Designing a minibinder against the flagellar protein FliJ

The target is FliJ from Pseudomonadota: MKKSQRLNIIIDLQSQQESQALQMLGACQRQRQEMEAQLQNLKNYRQEYREKYDALKNRGLSISQLLEFRAFIDKLDKAIEAQGQTVEAKGRELVQFRKNWEQKHQKTKSMQKMSAQAASDEAKLVNKREQAEQDERASRFPRKNGMRSA

The starting binder is: SEAERQIYAGLRRLARIARRATPRDERRAQGHKRAIRRELESGRKPDVDRMLDHIDRVAPIQVDVDPGVLAIVPAIRKAIAVLA

Predicted starting complex, target first:
């Protein structure tokens, strides 16, 4: 088996590792986007809920109702903080998955270049053999009249 | 519509959570959910502000039962806003 053919087998295995890394990166990106969307939804909800609370406060709420509103806003704030921390953790995870994919991608490109060089070298050897065989046949059967021009 | 389907799906999820609440809290939450359904089923353009007021009253009732309410309610609110 030629060197380029052996390298292509290894490249196929490496390409599977790169594809797996790309799939993991893509899944991580989608998860982060979903977490960011949920964080924004929580922030919007807190703002709208607070506006309604302020409007109701001006119309006279009981102390029990005011405490219930304050307690729920506190739970929203804690949920927003917790979701923010998960978004940041996913962001750090995303950096690691991106680095892993980039390393595998560069290794695949490097191996592809080695295979292409091996194939070029192999083609040159074939051409050298064919030229040497043609030259040997020409030297064994020269033209009898020896016409030199052209 | 897609927005209406999302609202009904969210209300079903909230109903499952409400069954784990006290009977009083379940009745309170169910009343608000029935009011939302009535707006959707009225044959008139739904009153989005009234539906939002009802869903905002469900969240404090059910959040201590299951914190997943904090993901479900904003999704319902967003679907309600599409009907505006």
């Amino acid at each position: 088996m030629k060197k380029s053919q052996r390298l292509n087998i290894i490249i196929d295995l490496q390409s599977q590792q790169e594809s797996q890394a790309l799939q993991m990166l893509g899944a991580c990106q989608r998860q982060r986007q979903e977490m960011e969307a949920q964080l924004q939804n929580l922030k919007n909800y807190r703002q709208e809920y607070r506006e309604k609370y302020d409007a109701l406060k001006n119309r006279g709420l009981s102390i029990s109702q005011l405490l219930e509103f304050r307690a729920f806003i506190d739970k929203l704030d804690k949920a927003i903080e917790a979701q923010g921390q998960t978004v940041e953790a996913k962001g750090r995870e995303l950096v690691q998955f991106r680095k892993n994919w980039e390393q595998k991608h560069q290794k695949t490109k490097s191996m592809q270049k080695m295979s292409a060089q091996a194939a070029s070298d192999e083609a040159k050897l074939v051409n050298k053999r064919e030229q040497a065989e043609q030259d040997e046949r020409a030297s064994r059967f020269p033209r009898k009249n020896g016409m030199r021009s052209a | 519509s897609e927005a209406e389907r999302q609202i009904y799906a969210g209300l079903r999820r909230l109903a499952r959570i409400a069954r784990r609440a006290t009977p009083r809290d379940e009745r309170r939450a169910q009343g608000h959910k029935r009011a939302i359904r009535r707006e959707l089923e009225s044959g008139r353009k739904p009153d989005v502000d009234r539906m939002l007021d009802h869903i905002d009253r469900v969240a404090p009732i059910q959040v201590d039962v299951d914190p997943g309410v904090l993901a479900i309610v904003p999704a319902i609110r967003k679907a309600i806003a599409v009907l505006a």

All structures and binding changes described here are computed predictions, not measurements.

1. The starting binder, our first template, receives D56G, V63W and V73L. D56 forms a salt bridge with target K52, while V63 and V73 rest against target F72 and Y45, respectively. The mutant scores far below the template. It cannot be placed reliably on FliJ; lost charge pairing, a glycine-loosened helix or crowding by larger side chains could each be responsible.

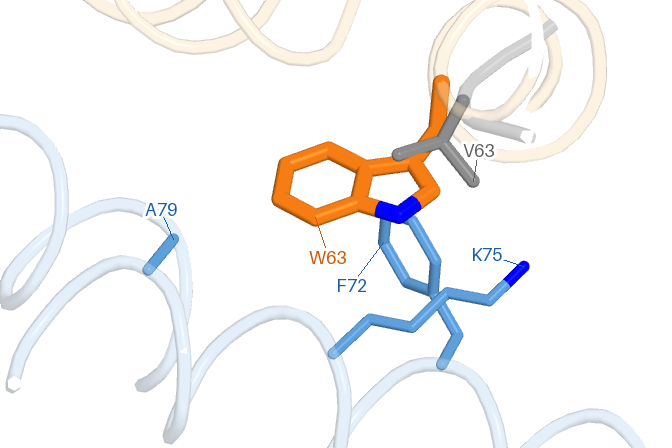
V63W is shown near target F72, K75 and A79, with the old side chain gray, the new one orange and target residues blue. Throughout, dashed lines are the polar contacts of just the one model drawn; the discussion ignores those that don't recur across predictions.

2. A71F and A81K replace two helix 4 alanines that lack stable target contacts. The pair is predicted to boost binding, and the mutant becomes the template. F71 lies against target Q38, L42 and Q83, and K81 forms a salt bridge with target E48. Both added nonpolar contact and complementary charge plausibly help.

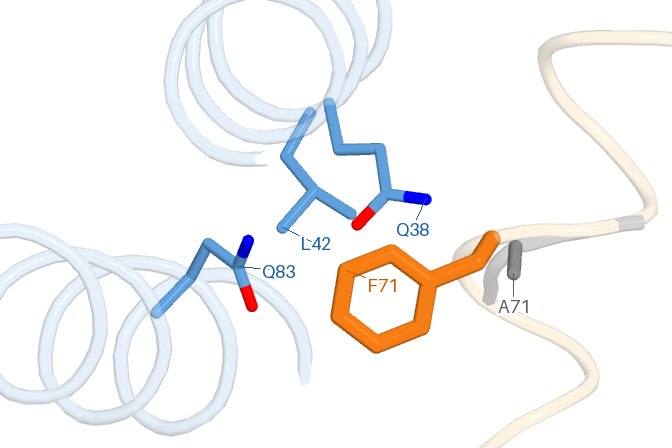
A71F is shown with target Q38, L42 and Q83.

3. Next come P60D, D64Y and R77L. P60 touches target F72, D64 pairs with target K75, and R77 meets target Y45 and E48. This combination is predicted to impair binding severely. No dependable binding geometry emerges, perhaps because two salt bridges are removed and a carboxylate is placed beside an aromatic ring.

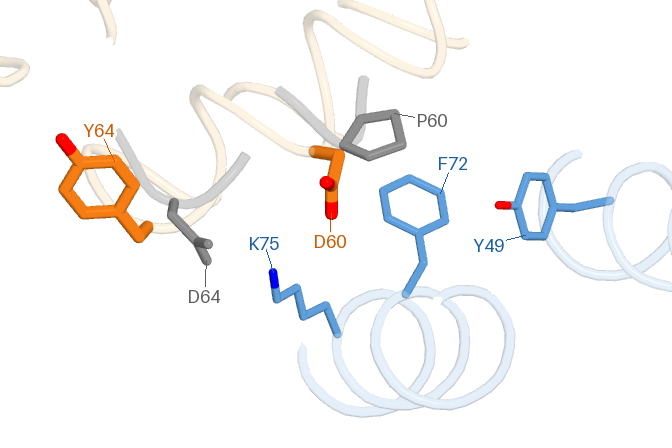
P60D and D64Y are shown with target Y49, F72 and K75.

4. L70Q and F71N put amides where L70 contacts target F72 and L76, and F71 contacts target Q38, L42 and Q83. The mutant greatly underperforms in silico. Its placement is uncertain, but polar groups probably cover the target's leucines and phenylalanine poorly.

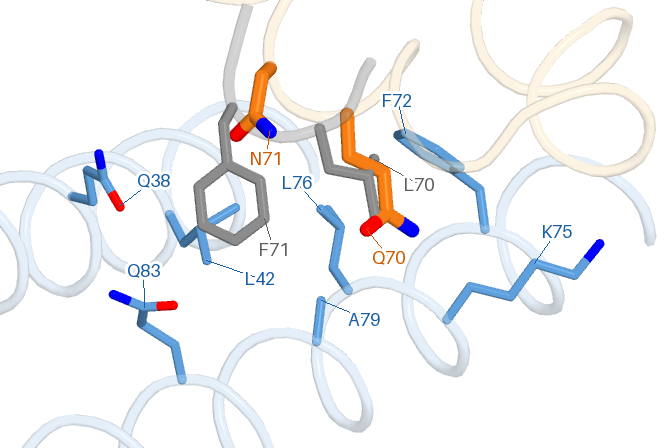
L70Q and F71N are shown among target residues including L42, F72 and L76.

5. D53E lengthens an acid paired with target K52, and F71L removes the ring beside target Q38, L42 and Q83. The mutant scores about level with the template, which is kept. E53 loses the salt bridge, L71 retains target L42, and binder L70 gains target A79. Neither that bridge nor the ring appears essential.

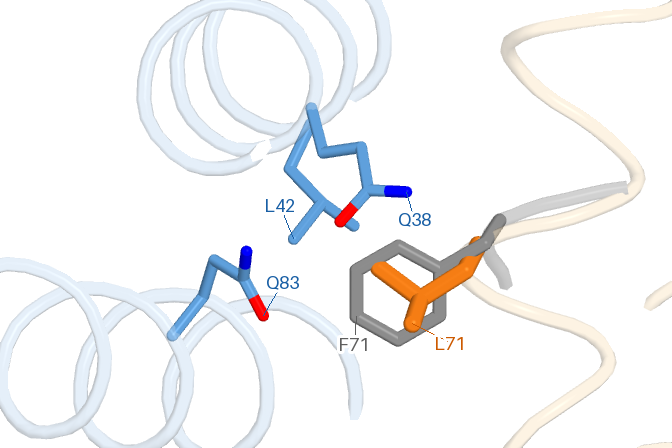
F71L is shown beside target Q38, L42 and Q83.

6. F71M, P74V and R77W all fall on helix 4. F71 contacts target Q38, L42 and Q83; P74 and R77 touch target Y45, with R77 also bridging to target E48. The mutant outperforms the template in silico and takes its place. M71 keeps target Q38 and L42, V74 spans target N41, L42 and Y45, and W77 covers target N44, Y45 and E48. Binder D56 also gains a hydrogen bond to target Y45. Broader packing and a helix relieved of a proline may both contribute.

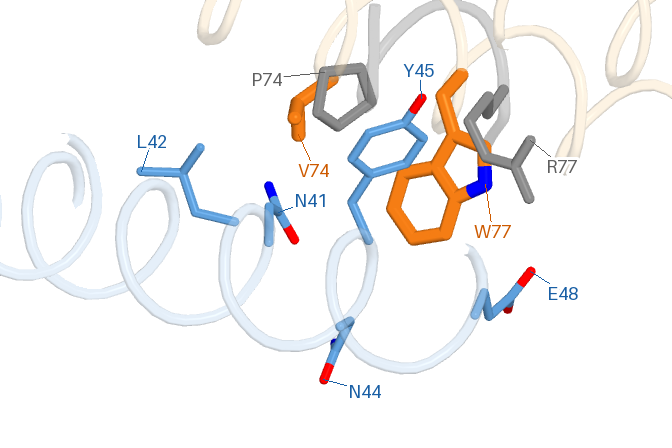
R77W and P74V are shown with target N41, L42, N44, Y45 and E48.

7. Helix 3 receives I55V, A59L and D64Q. I55 grazes target Y45, A59 sits against target F72, and D64 pairs with target K75. The result scores far below the template, and no credible complex is modelled. Leucine may not fit where alanine does, and glutamine cannot supply the lost charge.

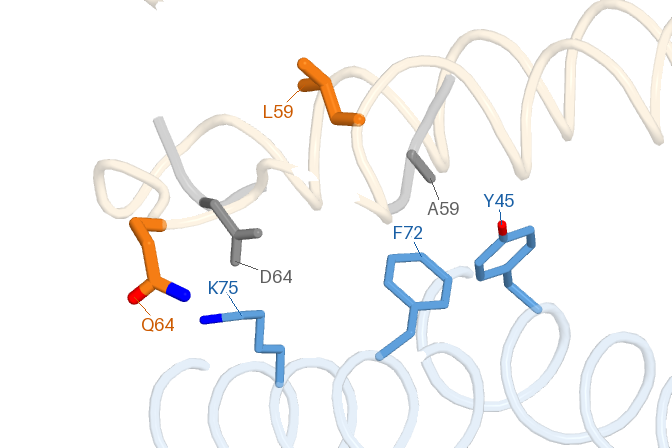
A59L and D64Q are shown with target Y45, F72 and K75.

8. L52W, A59Y and W77H alter a leucine just reaching target K52, the alanine against target F72, and the tryptophan over target N44, Y45 and E48. Together they are predicted to diminish binding sharply. With no trustworthy arrangement to inspect, crowding at position 59 is a plausible but unproven cause.

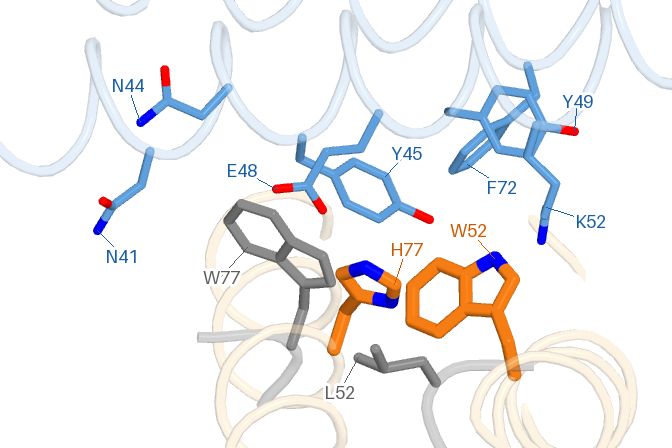
W77H and L52W are shown among target residues including Y45, E48 and K52.

9. The replacements are L52Y, V63T and K81Q. L52 brushes target K52, V63 contacts target F72 and K75, and K81 pairs with target E48. The mutant underperforms in silico. Y52 and T63 keep their predecessors' contacts, whereas Q81 has no lasting partner. The missing salt bridge, or a hydroxyl against the target's ring, could explain the decline.

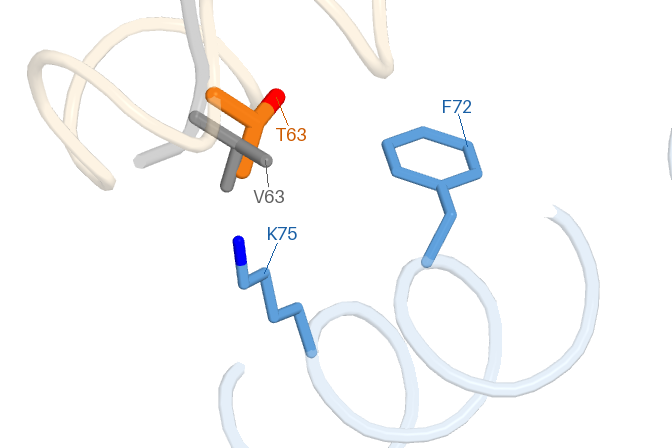
V63T is shown with target F72 and K75.

10. A59V, D64W and M71T change the alanine on target F72, the acid paired with target K75, and the methionine on target Q38 and L42. This set is predicted to impair binding greatly, leaving the binder's position unresolved. Even valine may be too large at 59, although lost charge at 64 and shorter reach at 71 are also candidates.

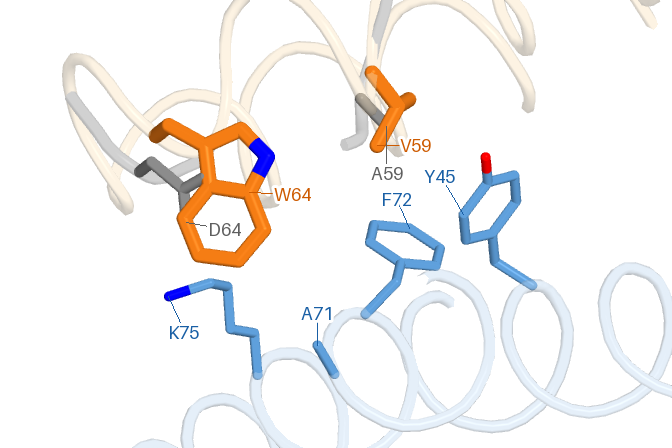
A59V and D64W are shown with target Y45, A71, F72 and K75.

11. Consider R50E, W77R and K78R. R50 has no regular partner, W77 covers target N44, Y45 and E48, and K78 hydrogen-bonds to target N41. Predicted binding is essentially unchanged, and the template stays. E50 remains free, R78 preserves the hydrogen bond, and R77 touches target Y45 while bridging to E48. Charge pairing seems able to substitute for tryptophan's broad surface.

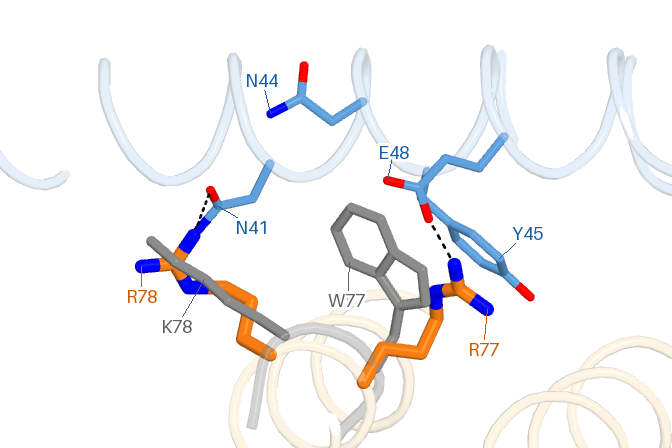
W77R and K78R are shown with target N41, N44, Y45 and E48.

12. D53M, V74L and K81E affect the salt bridge to target K52, the packing against target N41, L42 and Y45, and the bridge to target E48, respectively. The mutant scores below the template. M53 only skims target K52, L74 keeps the same neighbours, and E81 brings negative charge near target E48. Repulsion is a likely contributor, and a new bridge from binder R28 to target E68 apparently does not compensate.

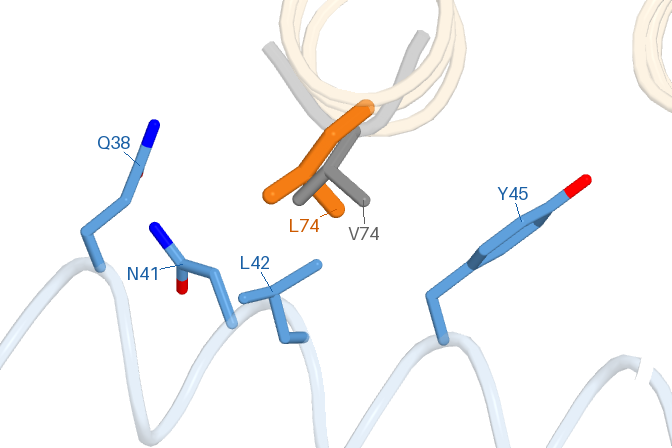
V74L is shown with target Q38, N41, L42 and Y45.

13. P60E, V74I and W77R are made together. P60 touches target E68 and F72; V74 meets target N41, L42 and Y45; W77 covers target N44, Y45 and E48. Scoring above the template, this mutant is carried forward. E60 lies against target Y49 and F72 and hydrogen-bonds to the tyrosine, I74 keeps valine's partners, and R77 bridges to target E48. Since W77R appeared in the neutral mutant 11, the new hydrogen bond or fuller packing at 74 may matter more, though neither is isolated.

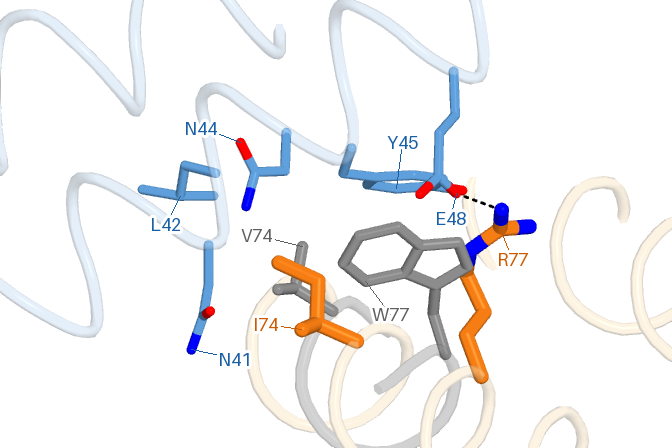
V74I and W77R are shown with target N41, L42, N44, Y45 and E48.

14. E2R in helix 1 and I61R in helix 3 replace residues without persistent target contacts. The mutant scores on a par with the template and is not adopted. R2 stays unengaged and R61 only grazes target E68, suggesting that both lie outside the main interface.

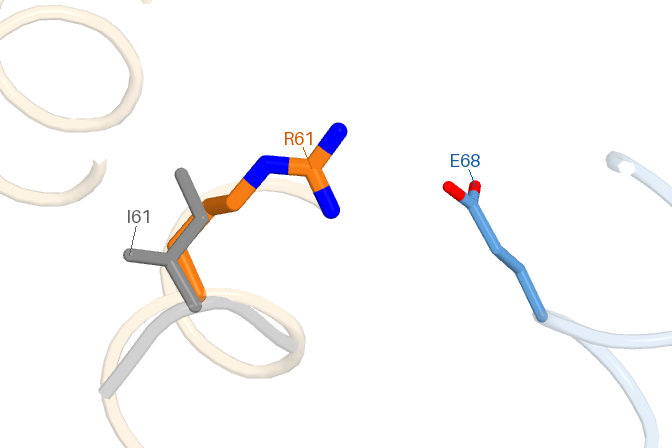
I61R is shown with target E68.

15. D53H and E60R replace two acids: D53 pairs with target K52, and E60 contacts target Y49 and F72. Predicted binding holds steady, so the template remains. H53 makes only marginal contact, while R60 keeps target F72 and trades Y49 for a salt bridge with target E68. That bridge, and binder R57 no longer sitting near the like charge of target K52, may offset the losses.

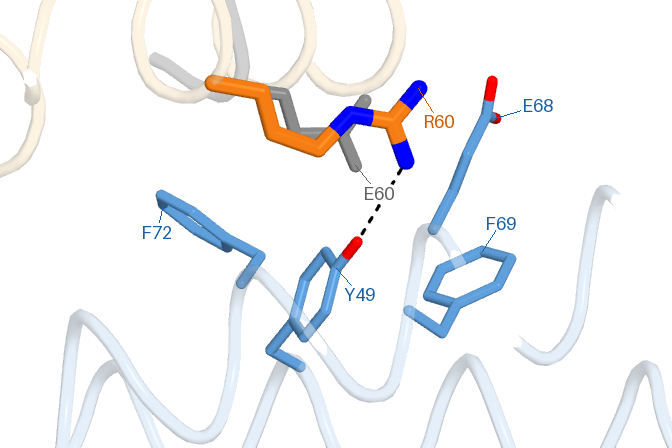
E60R is shown with target Y49, E68, F69 and F72.

16. D56G, E60D and D64N alter helix 3, where D56 engages target Y45 and K52, E60 meets target Y49 and F72, and D64 pairs with target K75. The mutant underperforms by a wide margin in silico and has no well-defined placement. Two salt-bridging charges are gone, and the shorter D60 may not reach the tyrosine hydroxyl.

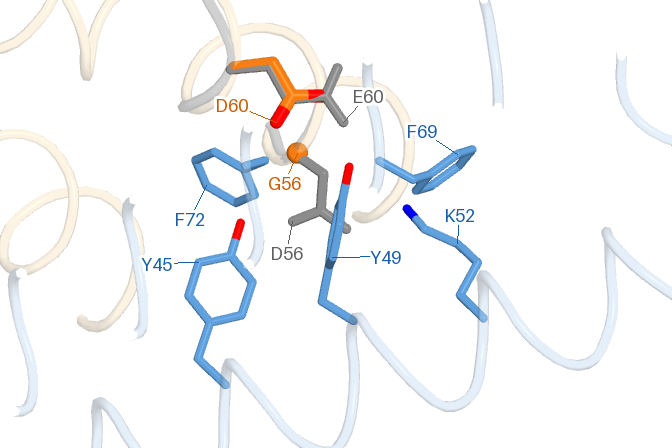
E60D and D56G, overlaid on the template's pose, are shown with target Y45, Y49, K52, F69 and F72.

The best design is mutant 13, which scores far above the start and carries P60E, A71M, P74I and A81K: SEAERQIYAGLRRLARIARRATPRDERRAQGHKRAIRRELESGRKPDVDRMLDHIDRVAEIQVDVDPGVLMIVIAIRKAIKVLA

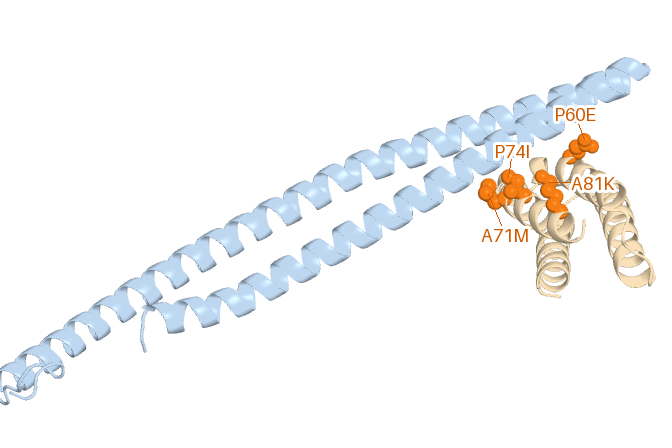
The final complex is shown with the target pale blue, the binder pale orange and side chains that differ from the start as orange spheres.

The predictions favor a binder whose helices 3 and 4 cover target L42, Y45, F72 and L76 with nonpolar side chains: a small A59, V63, L70, V73, methionine, phenylalanine or leucine at 71, and isoleucine or valine at 74. Around this patch they favor complementary charges, with D56 facing target K52, D64 facing target K75, and R77 and K81 facing target E48. Tryptophan also serves at 77. Position 60 accepts a long polar side chain that reaches target Y49 or E68, and position 53 appears tolerant.

The predictions disfavor enlarging A59, removing the acids at 56 or 64, placing aspartate at 60 or polar groups at 63, 70 and 71, and losing the positive charge at 81. Each of these cautions is inferred from mutants with several replacements, so individual contributions remain uncertain.